Engineer: A phenylalanine on a helix, next to a strand, marks this site on UPF0102 protein COT45_02240, from candidate phyla bacteria. The target sequence is: MDTRRQFGIGGEEKASGFLRNKGYCILDRNYRRKGGEVDIVCEKKGTVVFVEVKRRKTDLFGEPFEAVDERKRRRIARNAKRWLYEKKLLGKCDVRFDIVSIIQRNGREEIAHIEDAFRP

The starting nanobody, numbered sequentially like the target, is: QVKLEESGGGSVQAGGSLRLSCAASGHTFSKYELGWFRQVPGKEREGVARIDTSDGSTWYADSVRDRFTISQDNAKNTVYLQMNSLKLEDTAIYYCTLTFIFRRGHIITIYVWGQGTQVTVSS

Modelled complex:
């Protein structure tokens, strides 16, 4: 079994649990439309947050973050706008784009939540 | 590297007690949170208890409130979870968790998870 595919499934479930523990309400997962996907849509205190879940290759401590490239940011933003339109929320709430990065090795797990990680 | 050293797991009969401990080291953060999550196989990890090491404020899951108590030893960066009146449904792998926040152009929250220790409650 491809470890990247297995990580993706488990990674999104772990990110959801982490966000719930931080007080976020999960509104949607794996929102898919033509042209892309949003991994997690959640909400806290009136702000709708679109979350990209990533596997990190390197320890966060003392090492640079991997940025989401501009093409991916545009795809996420388009799908976020589509989601908001479908829920009749477009233009009616604060919106934020976050990253949750996960490293798992040798029984230790690190989850990093980067708030307001990018703007479209 | 952050290091989390867990201990105190094991087997106990329902109604019994266990005390878990977790020592955190290998970091220089002045403000962080220590806590516990647990996982039953096939389910998501769920938060159990946490304590803010700066002001001592605590949080408990509803399922363990009044039965579990989290406390800290300020001198050693150690947290304890006293688990009383244990039930069969408390059987799980318990993970120590360290959480801290820093900024690098963004607000970044990091959770570090230990290896886990098994708690088994039998009738």
């Amino acid at each position: 079994m491809d470890t990247r595919r297995q990580f993706g499934i488990g990674g999104e479930e772990k990110a959801s649990g982490f966000l719930r523990n931080k007080g976020y309400c999960i509104l949607d997962r794996n929102y898919r439309r033509k042209g892309g996907e949003v991994d997690i849509v959640c909400e806290k205190k009136g702000t709708v947050v679109f979350v990209e879940v990533k596997r990190r290759k390197t320890d966060l401590f003392g090492e640079p973050f991997e940025a989401v490239d501009e093409r991916k940011r545009r795809r996420i933003a388009r799908n976020a706008k589509r989601w908001l339109y479908e829920k009749k929320l477009l233009g009616k709430c604060d919106v934020r784009f976050d990253i949750v990065s996960i490293i798992q090795r040798n029984g230790r797990e690190e989850i990093a939540h980067i708030e307001d990680a990018f703007r479209p | 590297q952050v290091k989390l050293e867990e201990s105190g797991g094991g087997s106990v009969q329902a109604g019994g007690s266990l005390r878990l401990s977790c020592a955190a080291s290998g970091h220089t953060f002045s403000k962080y949170e220590l806590g516990w999550f647990r996982q039953v196989p096939g389910k998501e990890r769920e938060g159990v208890a946490r304590i803010d090491t700066s002001d001592g404020s605590t949080w408990y899951a509803d399922s363990v409130r009044d039965r579990f108590t989290i406390s800290q030893d300020n001198a050693k960066n150690t947290v304890y979870l006293q688990m009383n009146s244990l039930k069969l449904e408390d059987t799980a792998i318990y993970y120590c968790t360290l959480t801290f926040i820093f900024r690098r152009g963004h607000i970044i929250t990091i959770y570090v998870w230990g290896q886990g220790t098994q708690v088994t409650v039998s009738s």

How do they meet?

Analyst: All structures and outcomes here are computed predictions, so real binding may differ. The binder's CDR3 pairs backbone to backbone with the target from Glu109 to Glu115, and binder Tyr111 rests against that phenylalanine, Phe18. On the binder's framework, Glu44 and Arg45 add salt bridges.

Engineer: The first round combines Phe29Tyr in CDR1 with Phe100Val and Ile107Lys in CDR3. What happens?

Analyst: Predicted binding is improved, and this becomes the working design. Lys107 keeps isoleucine's backbone hydrogen bond and packing with target Glu115, and its positive charge adds a salt bridge. Tyr29 still lies against target Phe61, while Val100 loses that contact. Binder Thr109 stops packing against target Lys22, and binder Tyr111 loses a hydrogen bond to target Asn21. The charge pair plausibly helps, but no swap is isolated.

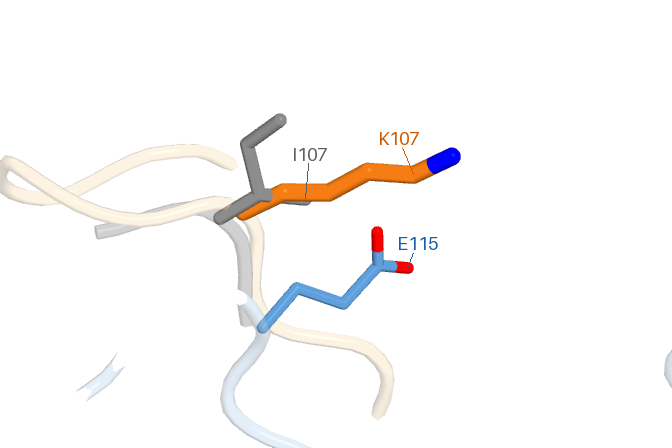
Ile107Lys beside target Glu115, with the old side chain gray, the new one orange and target residues blue. Each close-up shows one of several predicted models, with close polar atoms joined by dashes; the text goes by what most predictions agree on, which may be fewer bonds.

Engineer: What about Tyr29Leu with Arg104Phe and Val112Leu in CDR3?

Analyst: That ranks far lower. Arg104 only grazes target Gly62 and Pro64, whereas Phe104 lies against Glu63, Pro64 and Phe65. Position 112 leaves target Arg108 and Glu110 for Phe61, which Leu29 hardly reaches. The binder shifts, gaining other contacts with Phe61 but losing salt bridges to target Arg20 and Glu115. The new packing may come at the expense of the original alignment.

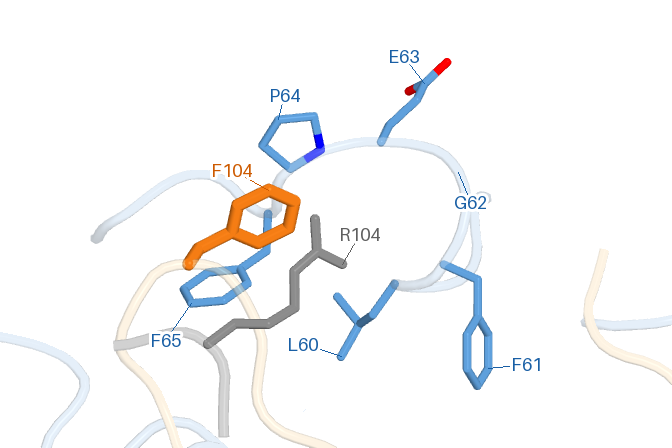
Arg104Phe with the target stretch from Leu60 to Phe65.

Engineer: And Arg104Val alone?

Analyst: Predicted binding is reduced. Valine gives up arginine's light touch on target Gly62 and Pro64, though such faint contacts hardly explain the drop.

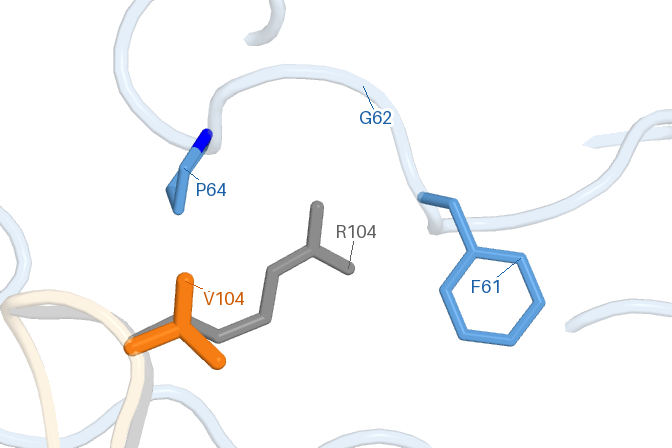
Arg104Val near target Phe61, Gly62 and Pro64.

Engineer: How does Val112Arg fare?

Analyst: It is predicted to bind far worse. Valine sits against target Arg108 and Glu110, and with arginine the binder has no reliable placement. A long, charged side chain may be hard to fit beside the target's own arginine.

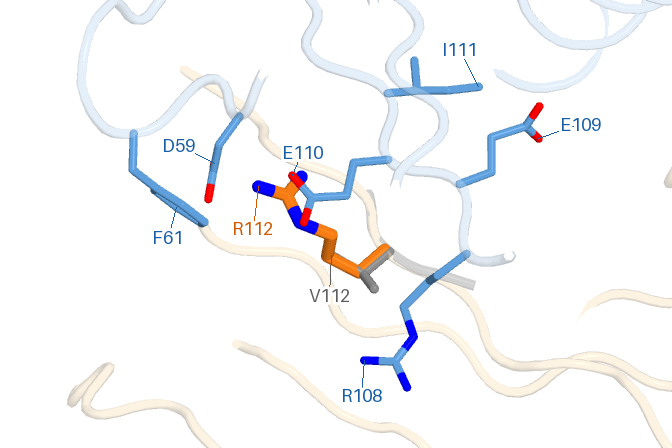
Val112Arg overlaid on the earlier pose, near target Phe61, Arg108 and Glu110.

Engineer: Next door in CDR3, what does Tyr111His do?

Analyst: Predicted binding is essentially unchanged, so tyrosine stays. Histidine keeps both the packing against target Phe18 and the backbone bond to target Ile111, although binder Trp113 loses contact with Ile111. A smaller, more polar ring seems adequate.

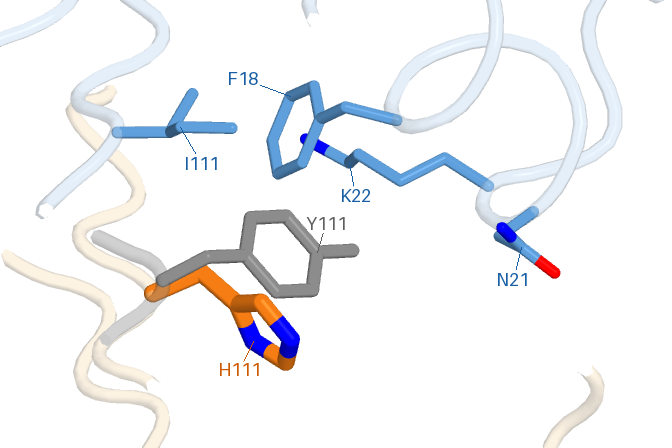
Tyr111His among target Phe18, Asn21, Lys22 and Ile111.

Engineer: And Thr109Gly, in the same stretch?

Analyst: It ranks far lower. Threonine hydrogen-bonds to target Lys22 and pairs its backbone with target His113, linking helix and strand. The variant cannot be placed with confidence. Glycine removes the side chain and loosens the backbone, and either could undermine the pairing.

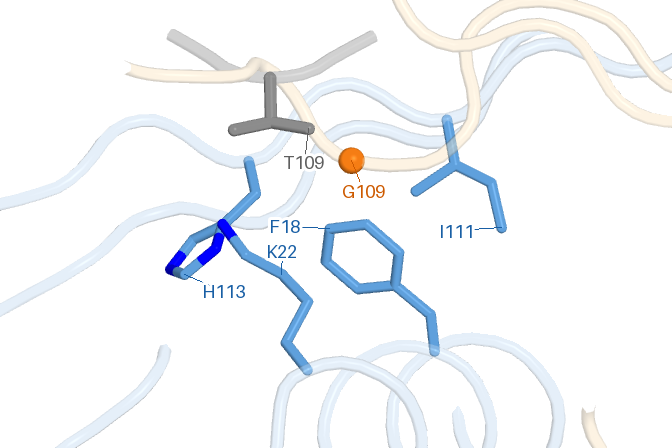
Thr109Gly overlaid on the earlier pose, with target Phe18, Lys22, Ile111 and His113.

Engineer: What if the charge is reversed with Lys107Asp?

Analyst: Predicted binding is greatly reduced, with no dependable pose. Lysine forms a salt bridge with target Glu115, whereas aspartate would bring two negative charges together. Repulsion is a likely cause, and aspartate is also a poor strand former.

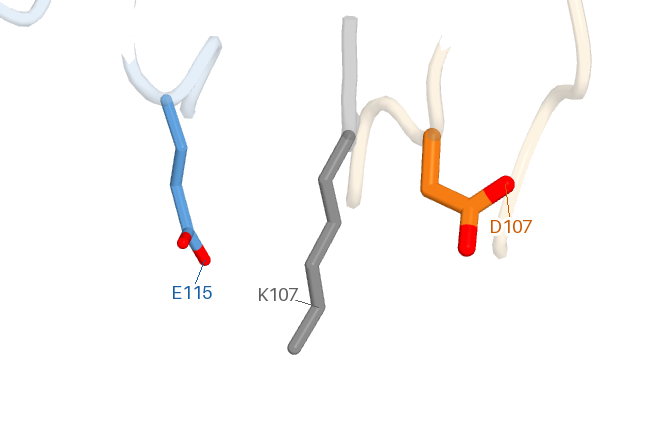
Lys107Asp overlaid on the earlier pose, beside target Glu115.

Engineer: How about Lys107Gly together with Tyr111Phe?

Analyst: The pair is predicted to bind far worse, and its placement is uncertain. Glycine cannot make lysine's salt bridge to target Glu115, while phenylalanine retains the ring that tyrosine sets against target Phe18. That makes glycine the likelier cause, but this round cannot separate them.

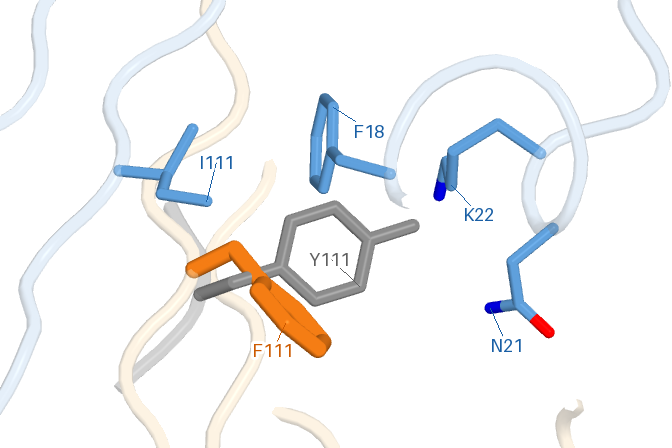
Tyr111Phe with target Phe18, Asn21, Lys22 and Ile111.

Engineer: What does Tyr111Ala do by itself?

Analyst: It ranks far lower, and no convincing complex emerges. Alanine could in principle keep tyrosine's backbone bond to target Ile111, but its methyl group is probably too short to cover target Phe18.

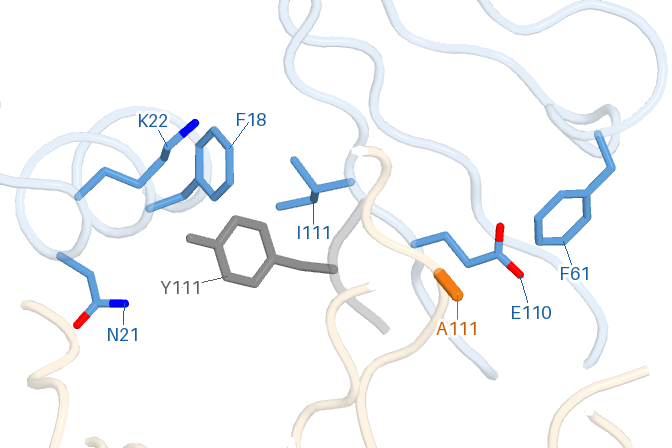
Tyr111Ala overlaid on the earlier pose, near target Phe18, Asn21, Lys22 and Ile111.

Engineer: And Tyr29Trp with Val112Lys?

Analyst: Predicted binding is sharply reduced. The old residues touch target Phe61 and the Arg108 and Glu110 pair respectively, but the new pose is too uncertain to read. Lysine may share arginine's difficulty at binder position 112, though the bulky tryptophan could contribute.

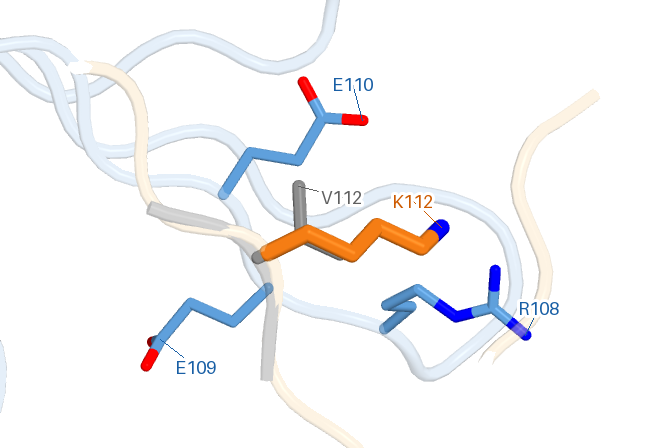
Val112Lys overlaid on the earlier pose, beside target Arg108, Glu109 and Glu110.

Engineer: What comes of Tyr111Met?

Analyst: It is predicted to bind better and becomes the working design. Methionine retains the contact with target Phe18 and the backbone bond to target Ile111. Binder Thr109 now packs against target Phe18 and Lys22, and binder Glu44 gains a hydrogen bond to target Ser16. A flexible, nonpolar chain may let its neighbors settle closer to the helix than a rigid ring does.

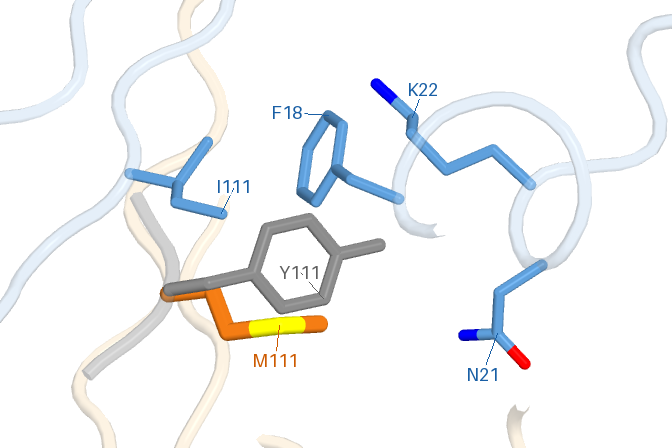
Tyr111Met among target Phe18, Asn21, Lys22 and Ile111.

Engineer: From there, what about Glu33Thr in CDR1 and Ile110Leu in CDR3?

Analyst: The pair ranks higher, and both swaps join the working design. Isoleucine only brushes the target strand from Glu110 to Ala112, while leucine settles against Glu110, perhaps because it branches farther from the backbone. Binder position 33 has no consistent target contact before or after, but an indirect contribution remains possible.

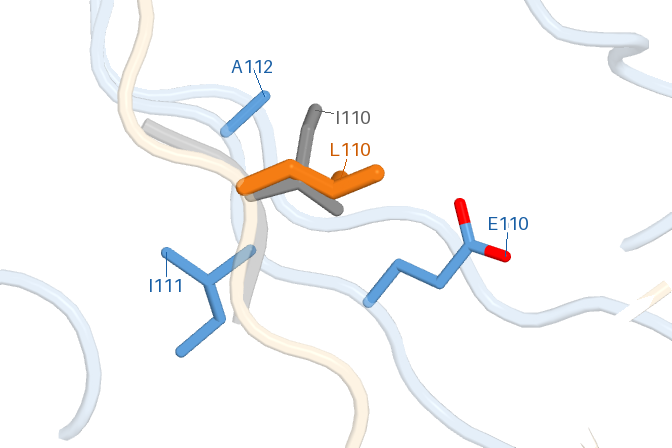
Ile110Leu beside target Glu110, Ile111 and Ala112.

Engineer: Suppose Asp55Ser in CDR2 comes with Leu110Ile and Met111Glu.

Analyst: Predicted binding is about unchanged, and the working design stands. Binder position 55 stays off the target, and the restored isoleucine meets target Glu110 as leucine does. Glutamate keeps methionine's contacts with target Phe18 and Ile111, probably using its methylene groups against the ring. The binder loses hydrogen bonds from Glu44 to target Ser16 and from Arg50 to target Asn21, plus Trp113's packing against target Ile111.

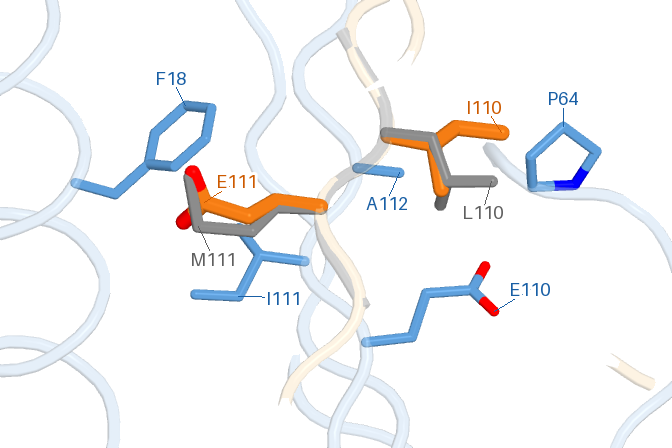
Met111Glu and Leu110Ile with target Phe18, Pro64, Glu110, Ile111 and Ala112.

Engineer: And Met111Glu with Lys31Asp in CDR1?

Analyst: That ranks about level and is not kept. Neither residue at binder position 31 steadily engages the target, and glutamate again holds target Phe18 and Ile111. The same two hydrogen bonds disappear, while binder Ile108 replaces His106 against target Phe65.

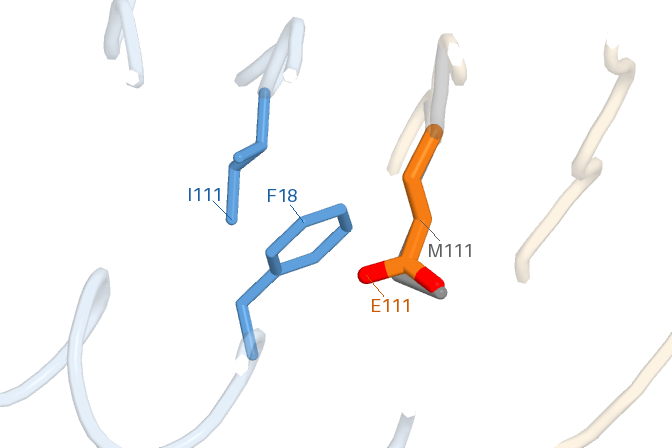
Met111Glu beside target Phe18 and Ile111.

Engineer: What about Met111Glu with Thr53Asn in CDR2?

Analyst: Predicted binding is much the same, so neither is carried forward. Binder position 53 has no lasting contact either way. Glutamate preserves methionine's contacts, while those two hydrogen bonds and binder Trp113's contact with target Ile111 drop out. These rounds suggest that reach matters more than polarity at binder position 111, although glutamate never appears alone.

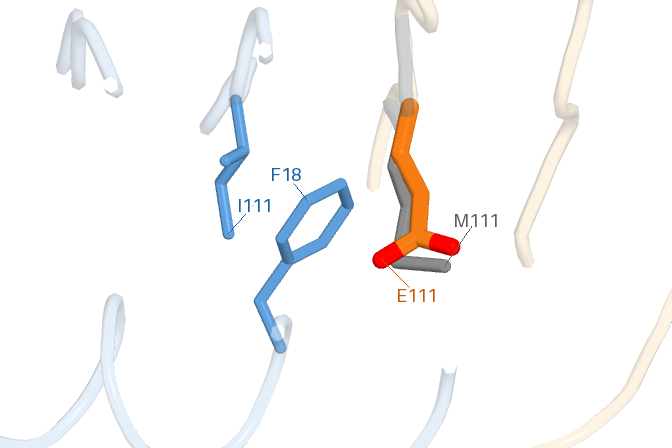
Met111Glu with target Phe18 and Ile111.

Engineer: And Asp55Ser on its own?

Analyst: Predicted binding is effectively unchanged, and aspartate stays. Neither side chain makes a stable target contact, which fits the neutral result.

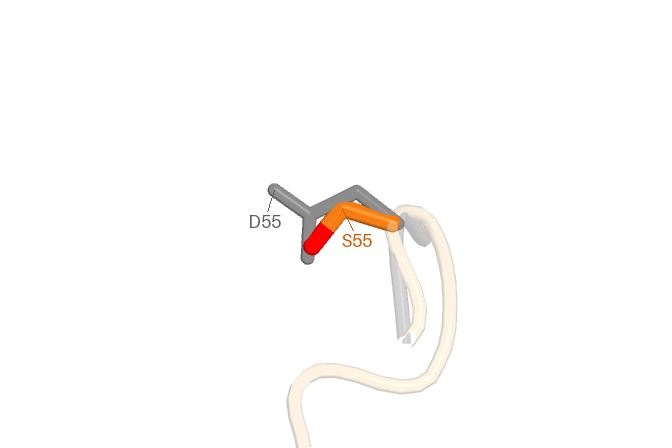
Asp55Ser, with no target residue close enough to draw.

Engineer: Which design is best overall?

Analyst: The one carrying Phe29Tyr, Glu33Thr, Phe100Val, Ile107Lys, Ile110Leu and Tyr111Met. It ranks far higher than the start, with a confidently predicted interface. Its sequence is: QVKLEESGGGSVQAGGSLRLSCAASGHTYSKYTLGWFRQVPGKEREGVARIDTSDGSTWYADSVRDRFTISQDNAKNTVYLQMNSLKLEDTAIYYCTLTVIFRRGHKITLMVWGQGTQVTVSS

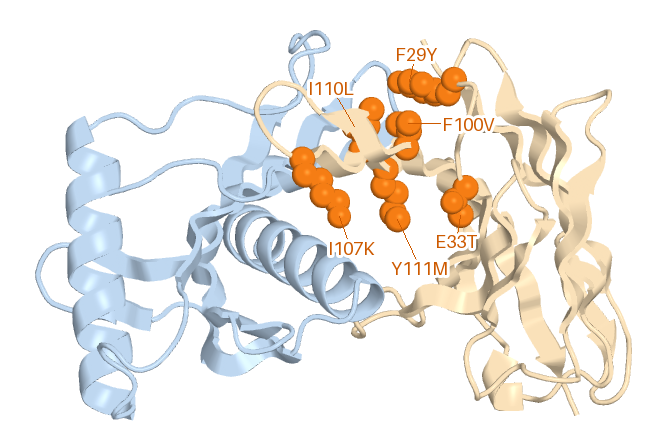
The final complex, with the target pale blue, the binder pale orange and side chains changed from the start as orange spheres.

Engineer: So what does this target want from a binder?

Analyst: The predictions favor an extended segment whose backbone pairs with the target through binder positions 107, 109, 111 and 113. They favor lysine at 107 facing target Glu115, threonine at 109 reaching target Lys22, and a side chain at 111 long enough to cover target Phe18, with methionine the best single swap there.

Between these, binder Ile108 lies against target Ile114, and binder Leu110 and Val112 against target Glu110. The framework supports them with salt bridges from Glu44 to target Arg20 and Arg29, and from Arg45 to target Glu109.

On the binder, the predictions disfavor aspartate at 107, glycine at 109 and probably 107, alanine at 111, valine in place of Arg104, and long, positively charged side chains at 112.